Redesigning a nanobody against a Staphylococcus protein

The target is a glycerol-3-phosphate dehydrogenase C-terminal domain-containing protein from Staphylococcus.

Target sequence: NTKGLAISGGDVGGSKNFDAFVEQKVDVAKGFGIDEDVARRLASKYGSNVDELFNIAQTFQYHDSKLPLEIYVELVYSIQQEMVYKPNDFLVRRSGKMYFNIKDVLDYKDAVIDIMADMLDYSPAQIEAYTEEVEQAIKEAQHGNNQPAVKE

Starting nanobody, numbered sequentially along the chain: EVQLLESGGGLVQPGGSLRLSCAASGRTDGLSLMGWFRQAPGKGREFVATIRVGNGDTYYGDSVKGRFTISRDNSKNTAYLQMNSLRAEDTAVYYCAAIVIERLSKLQLTATDYWGQGTQVTVSS

The two are predicted to dock like this:
């Protein structure tokens, strides 16, 4: 076996070492052809799990998708590792960071739904229902409503 | 499922040269990237060089640009790292790495990384 622990999900090593950890992961990502700014954001967000996102990024060049690389890897990771199942679980989730404003949702919803339908083997009825849920969340966000119900 | 067979390490004087090889065998359909990373004592793993299968694009770490050259034999699944003008700070264990891509459906792909056992390169007078 290899000594891949530092690359394949090694420990972050504590808060005072976090900046050094992030820069080490950016250096590794250069070897995989990943843009440095993207790699830095991903390493900061995902910590020791970022190696899996770098592996997912290797599939991007074979994928005819309208998503930016960063959104693509986050989507695939969320499906595979975070039990995300519905498009709204991904598109309308809020974090402590700037993700998925209404413009990004409008730009990317179709590609997100397409990828999820294929990866999770959605039926036609599921595609229709989940598309309606996304459209309802968009309508509510455009009118300044409170957080929409997840299970519509 | 993929084995990486590494060779070419050893002891060399400063200013000298070594050539590393890495041969991929096993289930290599979908081999997409080959290259080397290295780890010196007390340091994290550092990117050295990679090459894309298919288009041949190469990438180099800042510390080795101009001194190291990565190449691949198109008729084999073998990558080579020519290391010239070696310095003491090049002393490390060098790990061959490969990425294999598998298509599972129209829109679903996976990538798996494979790593060699590592080979010691020591640059010492």
């Amino acid at each position: 076996n290899t000594k891949g622990l530092a690359i394949s999900g090694g420990d972050v090593g504590g808060s005072k070492n976090f900046d050094a950890f992030v820069e080490q992961k950016v250096d590794v990502a250069k070897g995989f052809g990943i843009d440095e700014d993207v790699a830095r954001r991903l390493a900061s967000k995902y910590g020791s799990n970022v190696d899996e996102l770098f592996n997912i990024a290797q599939t991007f060049q074979y994928h005819d998708s309208k998503l930016p690389l960063e959104i693509y890897v986050e989507l695939v990771y969320s499906i595979q590792q975070e039990m995300v199942y519905k498009p709204n679980d991904f598109l309308v989730r809020r974090s402590g960071k700037m993700y998925f404003n209404i413009k990004d949702v409008l730009d990317y919803k179709d590609a997100v739904i397409d990828i999820m339908a294929d990866m999770l083997d959605y039926s036609p009825a599921q595609i229709e229902a989940y598309t309606e849920e996304v459209e309802q969340a968009i309508k509510e966000a455009q009118h300044g409503n409170n957080q929409p119900a997840v299970k519509e | 499922e993929v084995q990486l067979l590494e060779s070419g390490g050893g002891l060399v004087q400063p200013g000298g040269s070594l050539r590393l090889s890495c041969a991929a065998s096993g289930r290599t359909d979908g081999l997409s990237l080959m290259g080397w990373f290295r780890q010196a004592p007390g340091k994290g793993r550092e990117f050295v060089a990679t090459i894309r299968v298919g288009n041949g694009d190469t990438y180099y770490g800042d510390s080795v640009k101009g001194r190291f050259t990565i190449s691949r034999d198109n008729s084999k699944n073998t990558a080579y790292l020519q290391m010239n003008s070696l310095r003491a700070e090049d002393t490390a264990v060098y790990y061959c790495a490969a990425i294999v891509i598998e298509r599972l459906s129209k829109l679903q792909l996976t990538a798996t990384d494979y790593w060699g056992q590592g080979t010691q390169v020591t640059v010492s007078s």

Every structure and outcome here is a computed prediction, and no affinity has been measured.

1. The binder's L33, in CDR1, rests against the target's F32. Does L33D cost us anything in predicted binding? Yes, a great deal. The mutant has no reliable modelled position on the target, so its contacts cannot be read. A likely reason is that aspartate puts a charge where leucine offered a greasy surface to an aromatic ring. The starting design remains the running best.

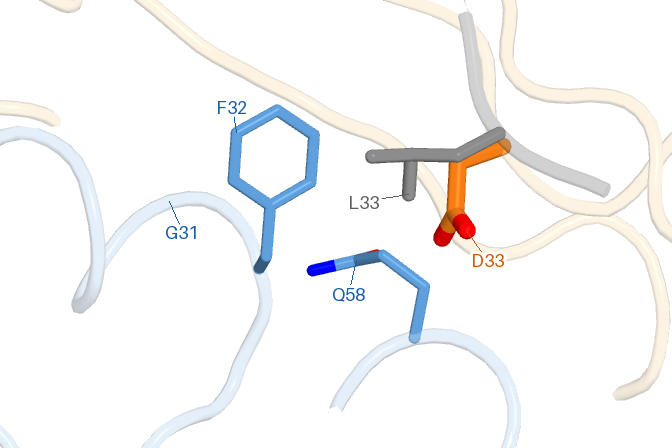
L33D is shown near the target's G31, F32 and Q58, with the old side chain in gray, the new one in orange and target residues in blue. The close-ups each come from a single predicted structure, whose polar contacts are dashed; the text follows the consensus of the predictions, so the two can differ.

2. In CDR3, the binder's I101 touches the target's Q58, T59 and Y62. What's the verdict on I101V? Favourable: predicted binding improves. Valine keeps T59 and Y62 but lets go of Q58, while the binder's S32 gains a hydrogen bond to the target's Q61. Trimming one carbon may let the neighbouring loop settle closer while keeping this spot nonpolar. I101V is carried forward.

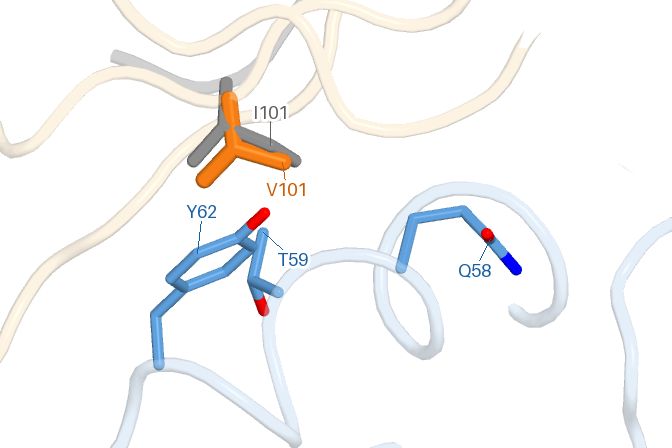
I101V is shown with the target's Q58, T59 and Y62.

3. The binder's L33 touches the target's F32. In CDR2, T50 lies against the target's G31 and hydrogen-bonds to its backbone, while R52 bonds to the target's F32 backbone and to Q58. How do L33Y, T50D and R52T together compare with the running best? They are predicted to underperform it badly, and no dependable bound arrangement emerges. Added bulk, a new charge and a shortened side chain all arrive around one small patch, so we cannot single out a culprit. All three are dropped.

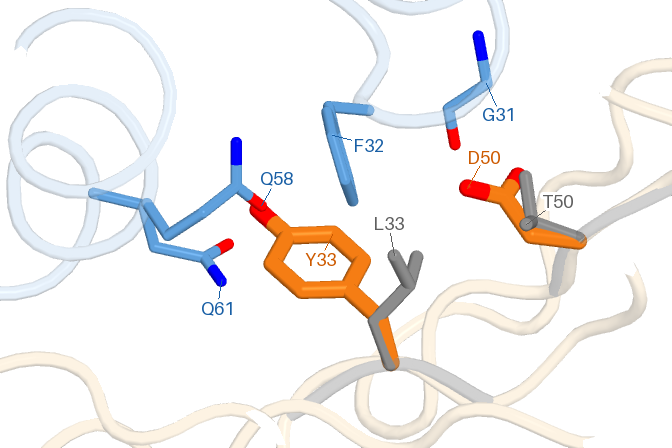
L33Y and T50D are laid onto the earlier design's pose, beside the target's G31, F32, Q58 and Q61.

4. The binder's L107, in CDR3, lies along the target's helical D114, I115 and D118, and its backbone hydrogen-bonds to H63 and D118. Would the L107D mutant bind more tightly or more loosely than the running best? More loosely, the prediction says. The aspartate touches only the target's M119, and the whole binder shifts, losing the bonds from its S32 to the target's Q61 and Y62 while picking up contacts elsewhere. The target's two aspartates probably repel another acid, which also covers I115 poorly. We keep leucine.

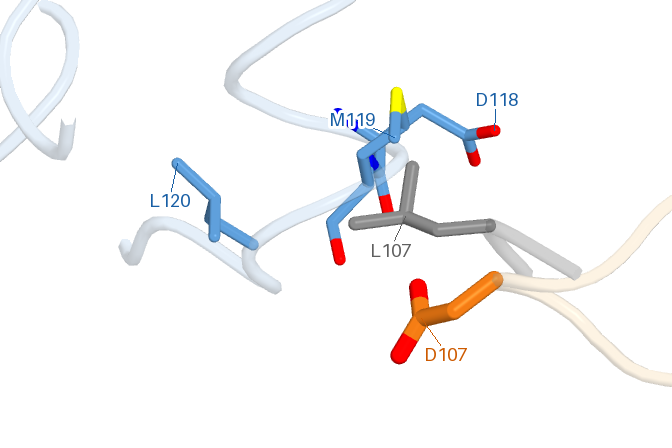
L107D is shown with the target's D118, M119 and L120, the old binder laid onto the new pose.

5. The binder's L33 meets the target's F32, V101 meets T59 and Y62, and L109 in CDR3 meets T59, Y62 and H63. True or false: with L33I, V101T and L109R, the binder no longer binds as well as the running best? True, it is predicted to bind less well. I33 still touches F32, and T101 bonds to the target's Q58 backbone. R109 forms a salt bridge with the target's D64 and hydrogen bonds to Y72 and the T59 backbone. Yet the binder shifts, and neither 101 nor 109 now touches the target's Y62. The new polar bonds may not repay that lost packing, though the mutations cannot be judged separately. None is kept.

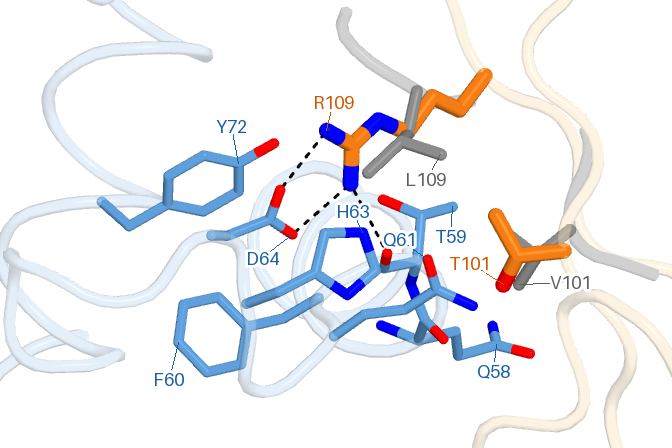
L109R and V101T are shown among the target's Q58, T59, F60, Q61, H63, D64 and Y72.

6. Return to the binder's L107, which lies on the target's D114, I115 and D118, with backbone bonds to H63 and D118. Does L107Y cost us anything? No, it gains predicted binding. Tyrosine keeps that packing and the backbone bond to D118, and it now leans on H63 instead of bonding to it. The binder's Q108 loses its packing against the target's M119. A broad, uncharged ring plausibly spans the space between the target's helix and its H63 loop better than leucine does. L107Y joins the running best.

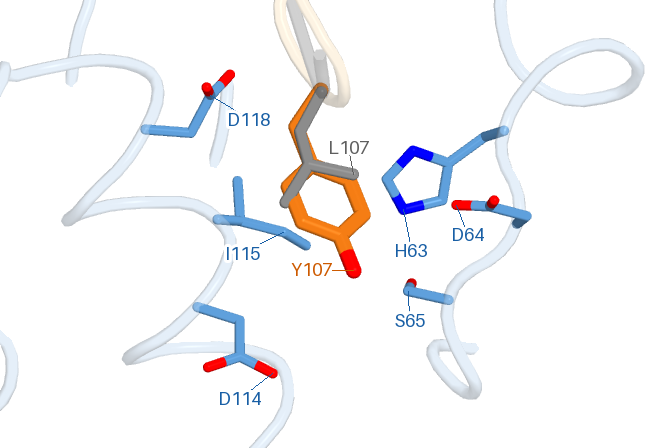
L107Y is shown with the target's H63, D64, S65, D114, I115 and D118.

7. The binder's R103, in CDR3, hydrogen-bonds to the backbone of the target's Y62. What's the verdict on R103Y? Unfavourable, with weaker predicted binding. Tyrosine also bonds to that backbone and adds packing against Y62, and the binder's K106 gains a salt bridge to the target's D114. These contacts do not explain the decline. Arginine's positive charge may suit this acidic region, but that is a guess. R103 stays.

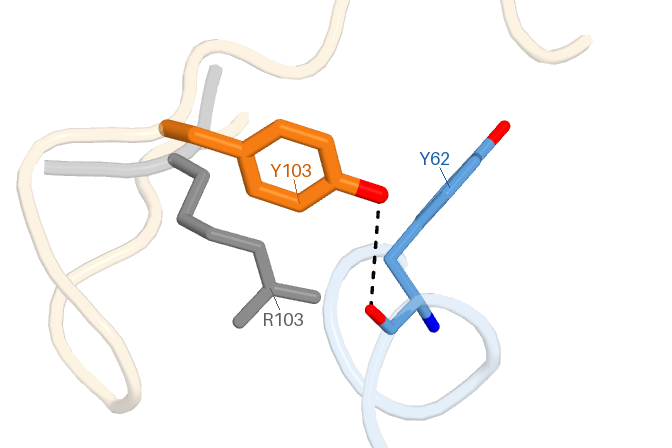
R103Y is shown beside the target's Y62.

8. The binder's L109 sits against the target's T59 and Y62. How does L109Y compare with the running best? It is predicted to underperform it. Tyrosine keeps those contacts, reaches the target's H63 and bonds to the Y62 backbone, but the binder's R103 loses its own bond to that backbone. The larger side chain may be displacing a useful neighbour, so we keep L109.

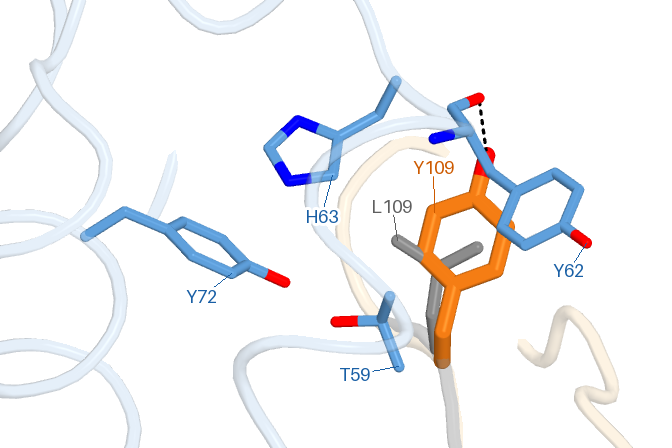
L109Y is shown with the target's T59, Y62, H63 and Y72.

9. The binder's R52 hydrogen-bonds to the target's Q58 and to the backbone of its F32. Would R52S bind more tightly or more loosely than the running best? Far more loosely, by prediction. Serine makes no lasting contact with the target, and the binder's S32 loses its bond to the target's Y62. New contacts from the binder's Y59 to the target's K30 and G31 do not compensate. Serine is probably too short to reach across the gap. The mutation is discarded.

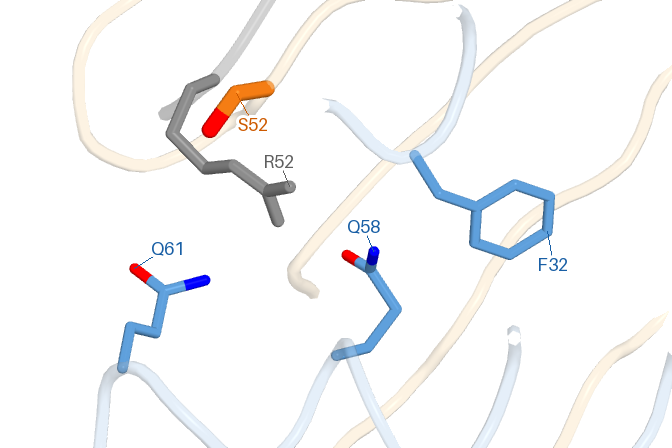
R52S is shown near the target's F32, Q58 and Q61.

10. In CDR3, the binder's S105 hydrogen-bonds to the target's D118. True or false: with S105N, the binder falls behind the running best? True, predicted binding weakens. Asparagine only grazes D118, although the binder's Q108 regains its packing against the target's M119. Asparagine can donate hydrogen bonds too, but serine's short hydroxyl seems to sit at just the distance this one needs. S105 stays.

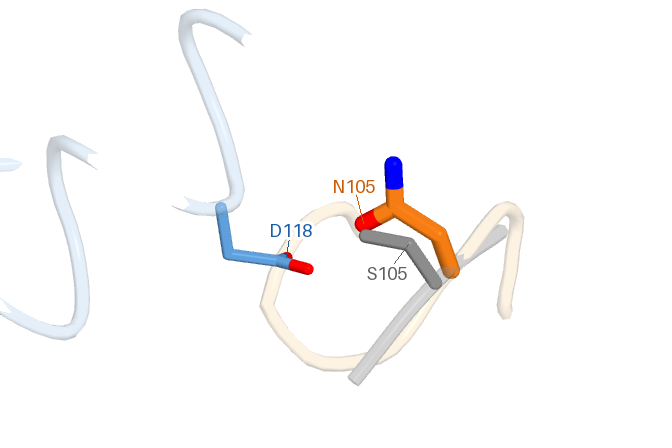
S105N is shown beside the target's D118.

11. The binder's S32, in CDR1, bonds to the target's Q61 and Y62 and touches the latter. R52 bonds to the target's Q58 and F32 backbone, and Q108 in CDR3 only brushes D118 and M119. Do S32H, R52F and Q108D together cost us anything? No, predicted binding improves. H32 hydrogen-bonds to the target's Q58 and Y62 and nestles against both, as well as Q61. F52 lies against the target's F32, and D108 touches M119 and bonds to D118 through its backbone. Histidine may take over arginine's bond to Q58 while phenylalanine supplies the reach that serine lacked at 52, but the gain belongs to the set. All three are carried forward.

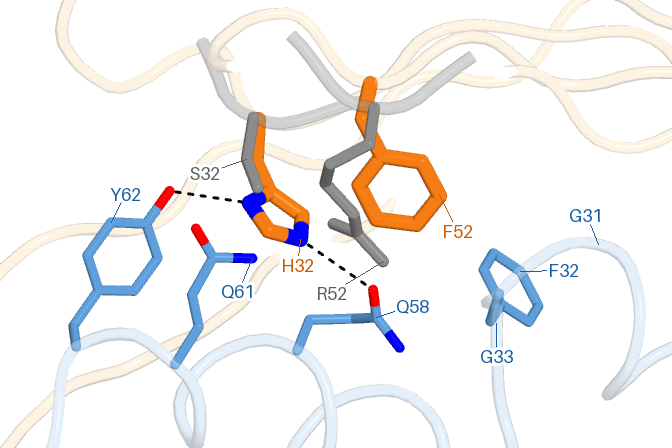
S32H and R52F are shown with the target's G31, F32, G33, Q58, Q61 and Y62.

12. The binder's S105 still hydrogen-bonds to the target's D118. What's the verdict on S105Y? Unfavourable: binding is predicted to weaken. The ring rests on D118 without bonding to it, and the binder's D108 loses its contacts with the target's D118 and M119. As with asparagine, a larger side chain seems unable to put its polar group where serine does. We keep serine.

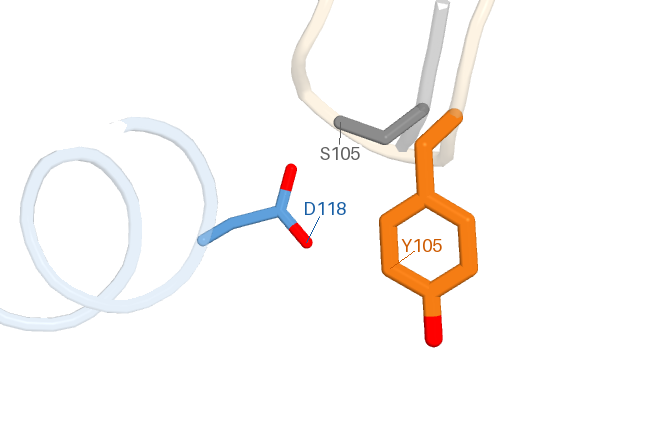
S105Y is shown beside the target's D118.

13. The binder's H32 fits against the target's Q58, Q61 and Y62, bonding to Q58 and Y62. How does H32K compare with the running best? It is expected to bind less well. The binder shifts and the lysine ends up against the target's Y85, while backbone bonds from the binder's F47 to the target's D27 and from D108 to D118 disappear. A flexible, charged chain probably cannot replace a compact ring that both packs and hydrogen-bonds. H32 stays.

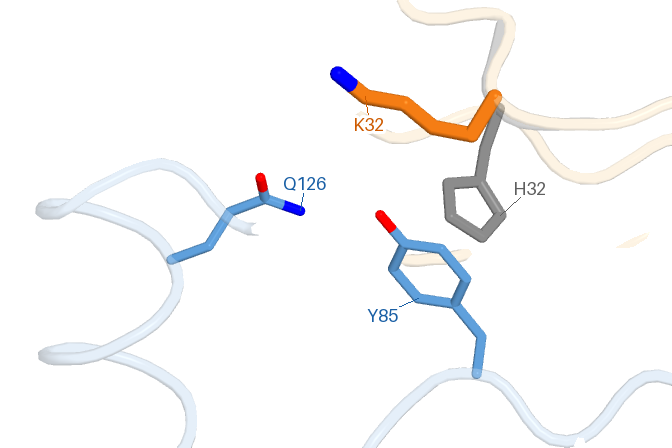
H32K is shown with the target's Y85 and Q126, the old binder laid onto the new pose.

14. The binder's D108 touches the target's M119 and makes a backbone hydrogen bond to D118. Would D108G bind more tightly or more loosely than the running best? Neither; it is predicted to bind about as well. Glycine gives up M119 but keeps the bond, which needs no side chain. This suggests that the aspartate side chain adds little, and that the gain in mutant 11 owed more to the other mutations. With no improvement, D108 is retained.

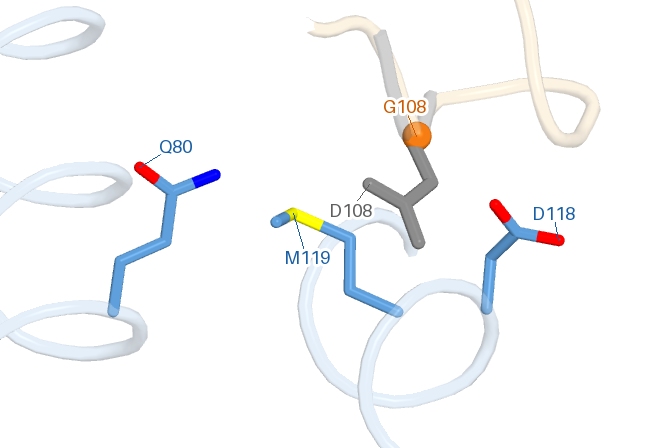
D108G is shown near the target's Q80, D118 and M119.

15. The binder's T50 lies against the target's G31 and hydrogen-bonds to its backbone. True or false: with T50L, the binder no longer matches the running best? True, it is predicted to bind less well. Leucine touches the target's G31 and F32 but has no hydroxyl for the bond. In the binder's framework, F37 loses the target's V28 and F32, F47 loses its backbone bond to D27, and D62 moves near the like-charged D27. The extra bulk probably pries the framework away from this helix. T50 stays.

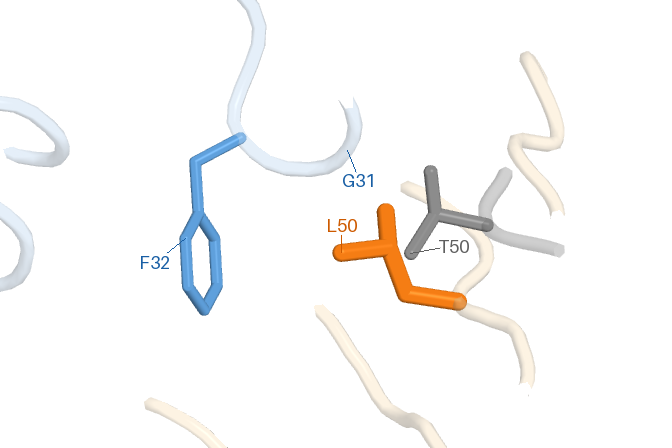
T50L is shown with the target's G31 and F32.

16. The binder's Y107 covers the target's H63, D114, I115 and D118, with a backbone bond to D118. Does Y107P cost us anything? Yes, the predicted loss is large. Proline touches only the target's M119, and the bonds from the binder's R103 to the target's Y62 and from S105 to D118 also vanish. Proline lacks both the broad ring and a backbone NH, and its rigidity probably reshapes this stretch of CDR3. We keep tyrosine.

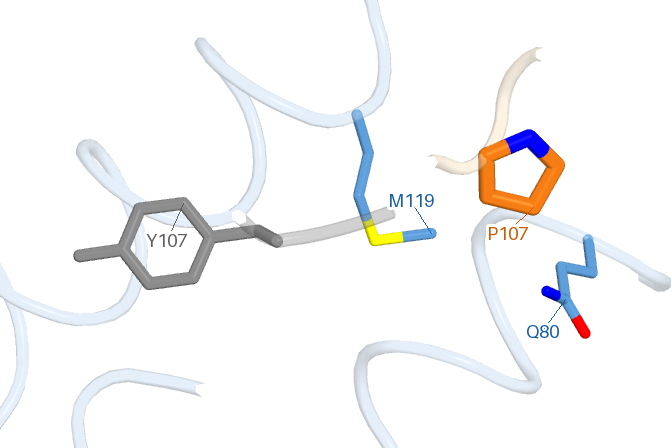
Y107P is shown with the target's Q80 and M119, the old binder laid onto the new pose.

17. The binder's L33 touches the target's F32, L109 touches T59 and Y62, and A111 in CDR3 touches the target's N55. What's the verdict on L33P, L109I and A111L together? Unfavourable, with much weaker predicted binding. P33 leaves F32 and only skims the target's L5. I109 keeps leucine's contacts and adds H63, while L111 lies on the target's Q58 and T59 rather than N55. The binder's H32 loses Q58, and its F37 loses the target's V28. Proline may distort CDR1, or the leucine at 111 may crowd the site, but this mutant cannot tell us which. All three are dropped.

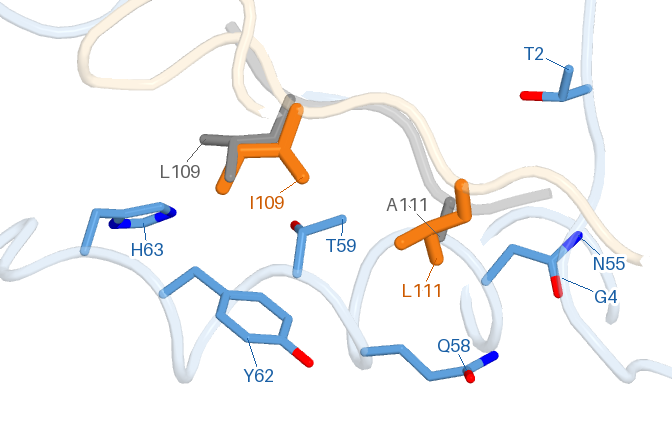
L109I and A111L are shown with the target's T2, G4, N55, Q58, T59, Y62 and H63.

The best design overall is mutant 11, which carries S32H, R52F, I101V, L107Y and Q108D. It is predicted to bind far better than the starting nanobody, and its interface is modelled with confidence.

Final sequence: EVQLLESGGGLVQPGGSLRLSCAASGRTDGLHLMGWFRQAPGKGREFVATIFVGNGDTYYGDSVKGRFTISRDNSKNTAYLQMNSLRAEDTAVYYCAAIVVERLSKYDLTATDYWGQGTQVTVSS

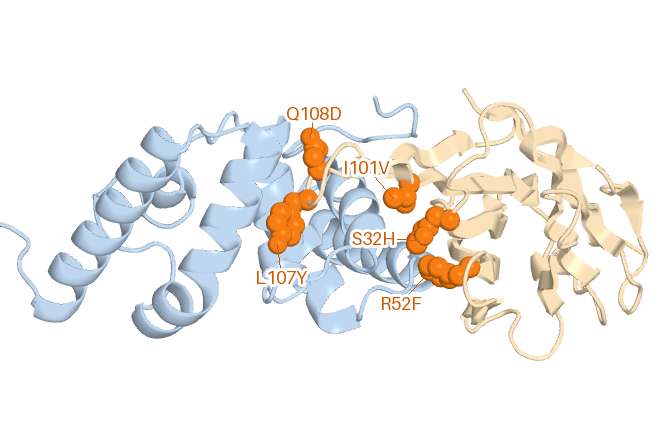
The final complex is shown with the target in pale blue, the binder in pale orange and the side chains that differ from the start as orange spheres.

So what does this target want from a binder? Around the target's G31 and F32, the predictions favour nonpolar cover from the binder's L33, F37, F47 and I99, a small hydrogen-bonding threonine at 50, and a large side chain at 52, either arginine or, alongside H32, phenylalanine. They disfavour an acid at 33, leucine at 50 and serine at 52.

Along the target's Q58 to Y62, the predictions favour a binder with histidine at 32, compact valine at 101, arginine at 103 and leucine at 109. Lysine at 32 fares worse, as does tyrosine at 103 or 109 despite its extra contacts.

At the target's helix from D114 to M119, they favour tyrosine at the binder's position 107, a short serine at 105, and a CDR3 backbone free to bond to D118, while the side chain at 108 seems to matter little. The changes they warn against here are an acid or proline at 107 and a larger side chain at 105.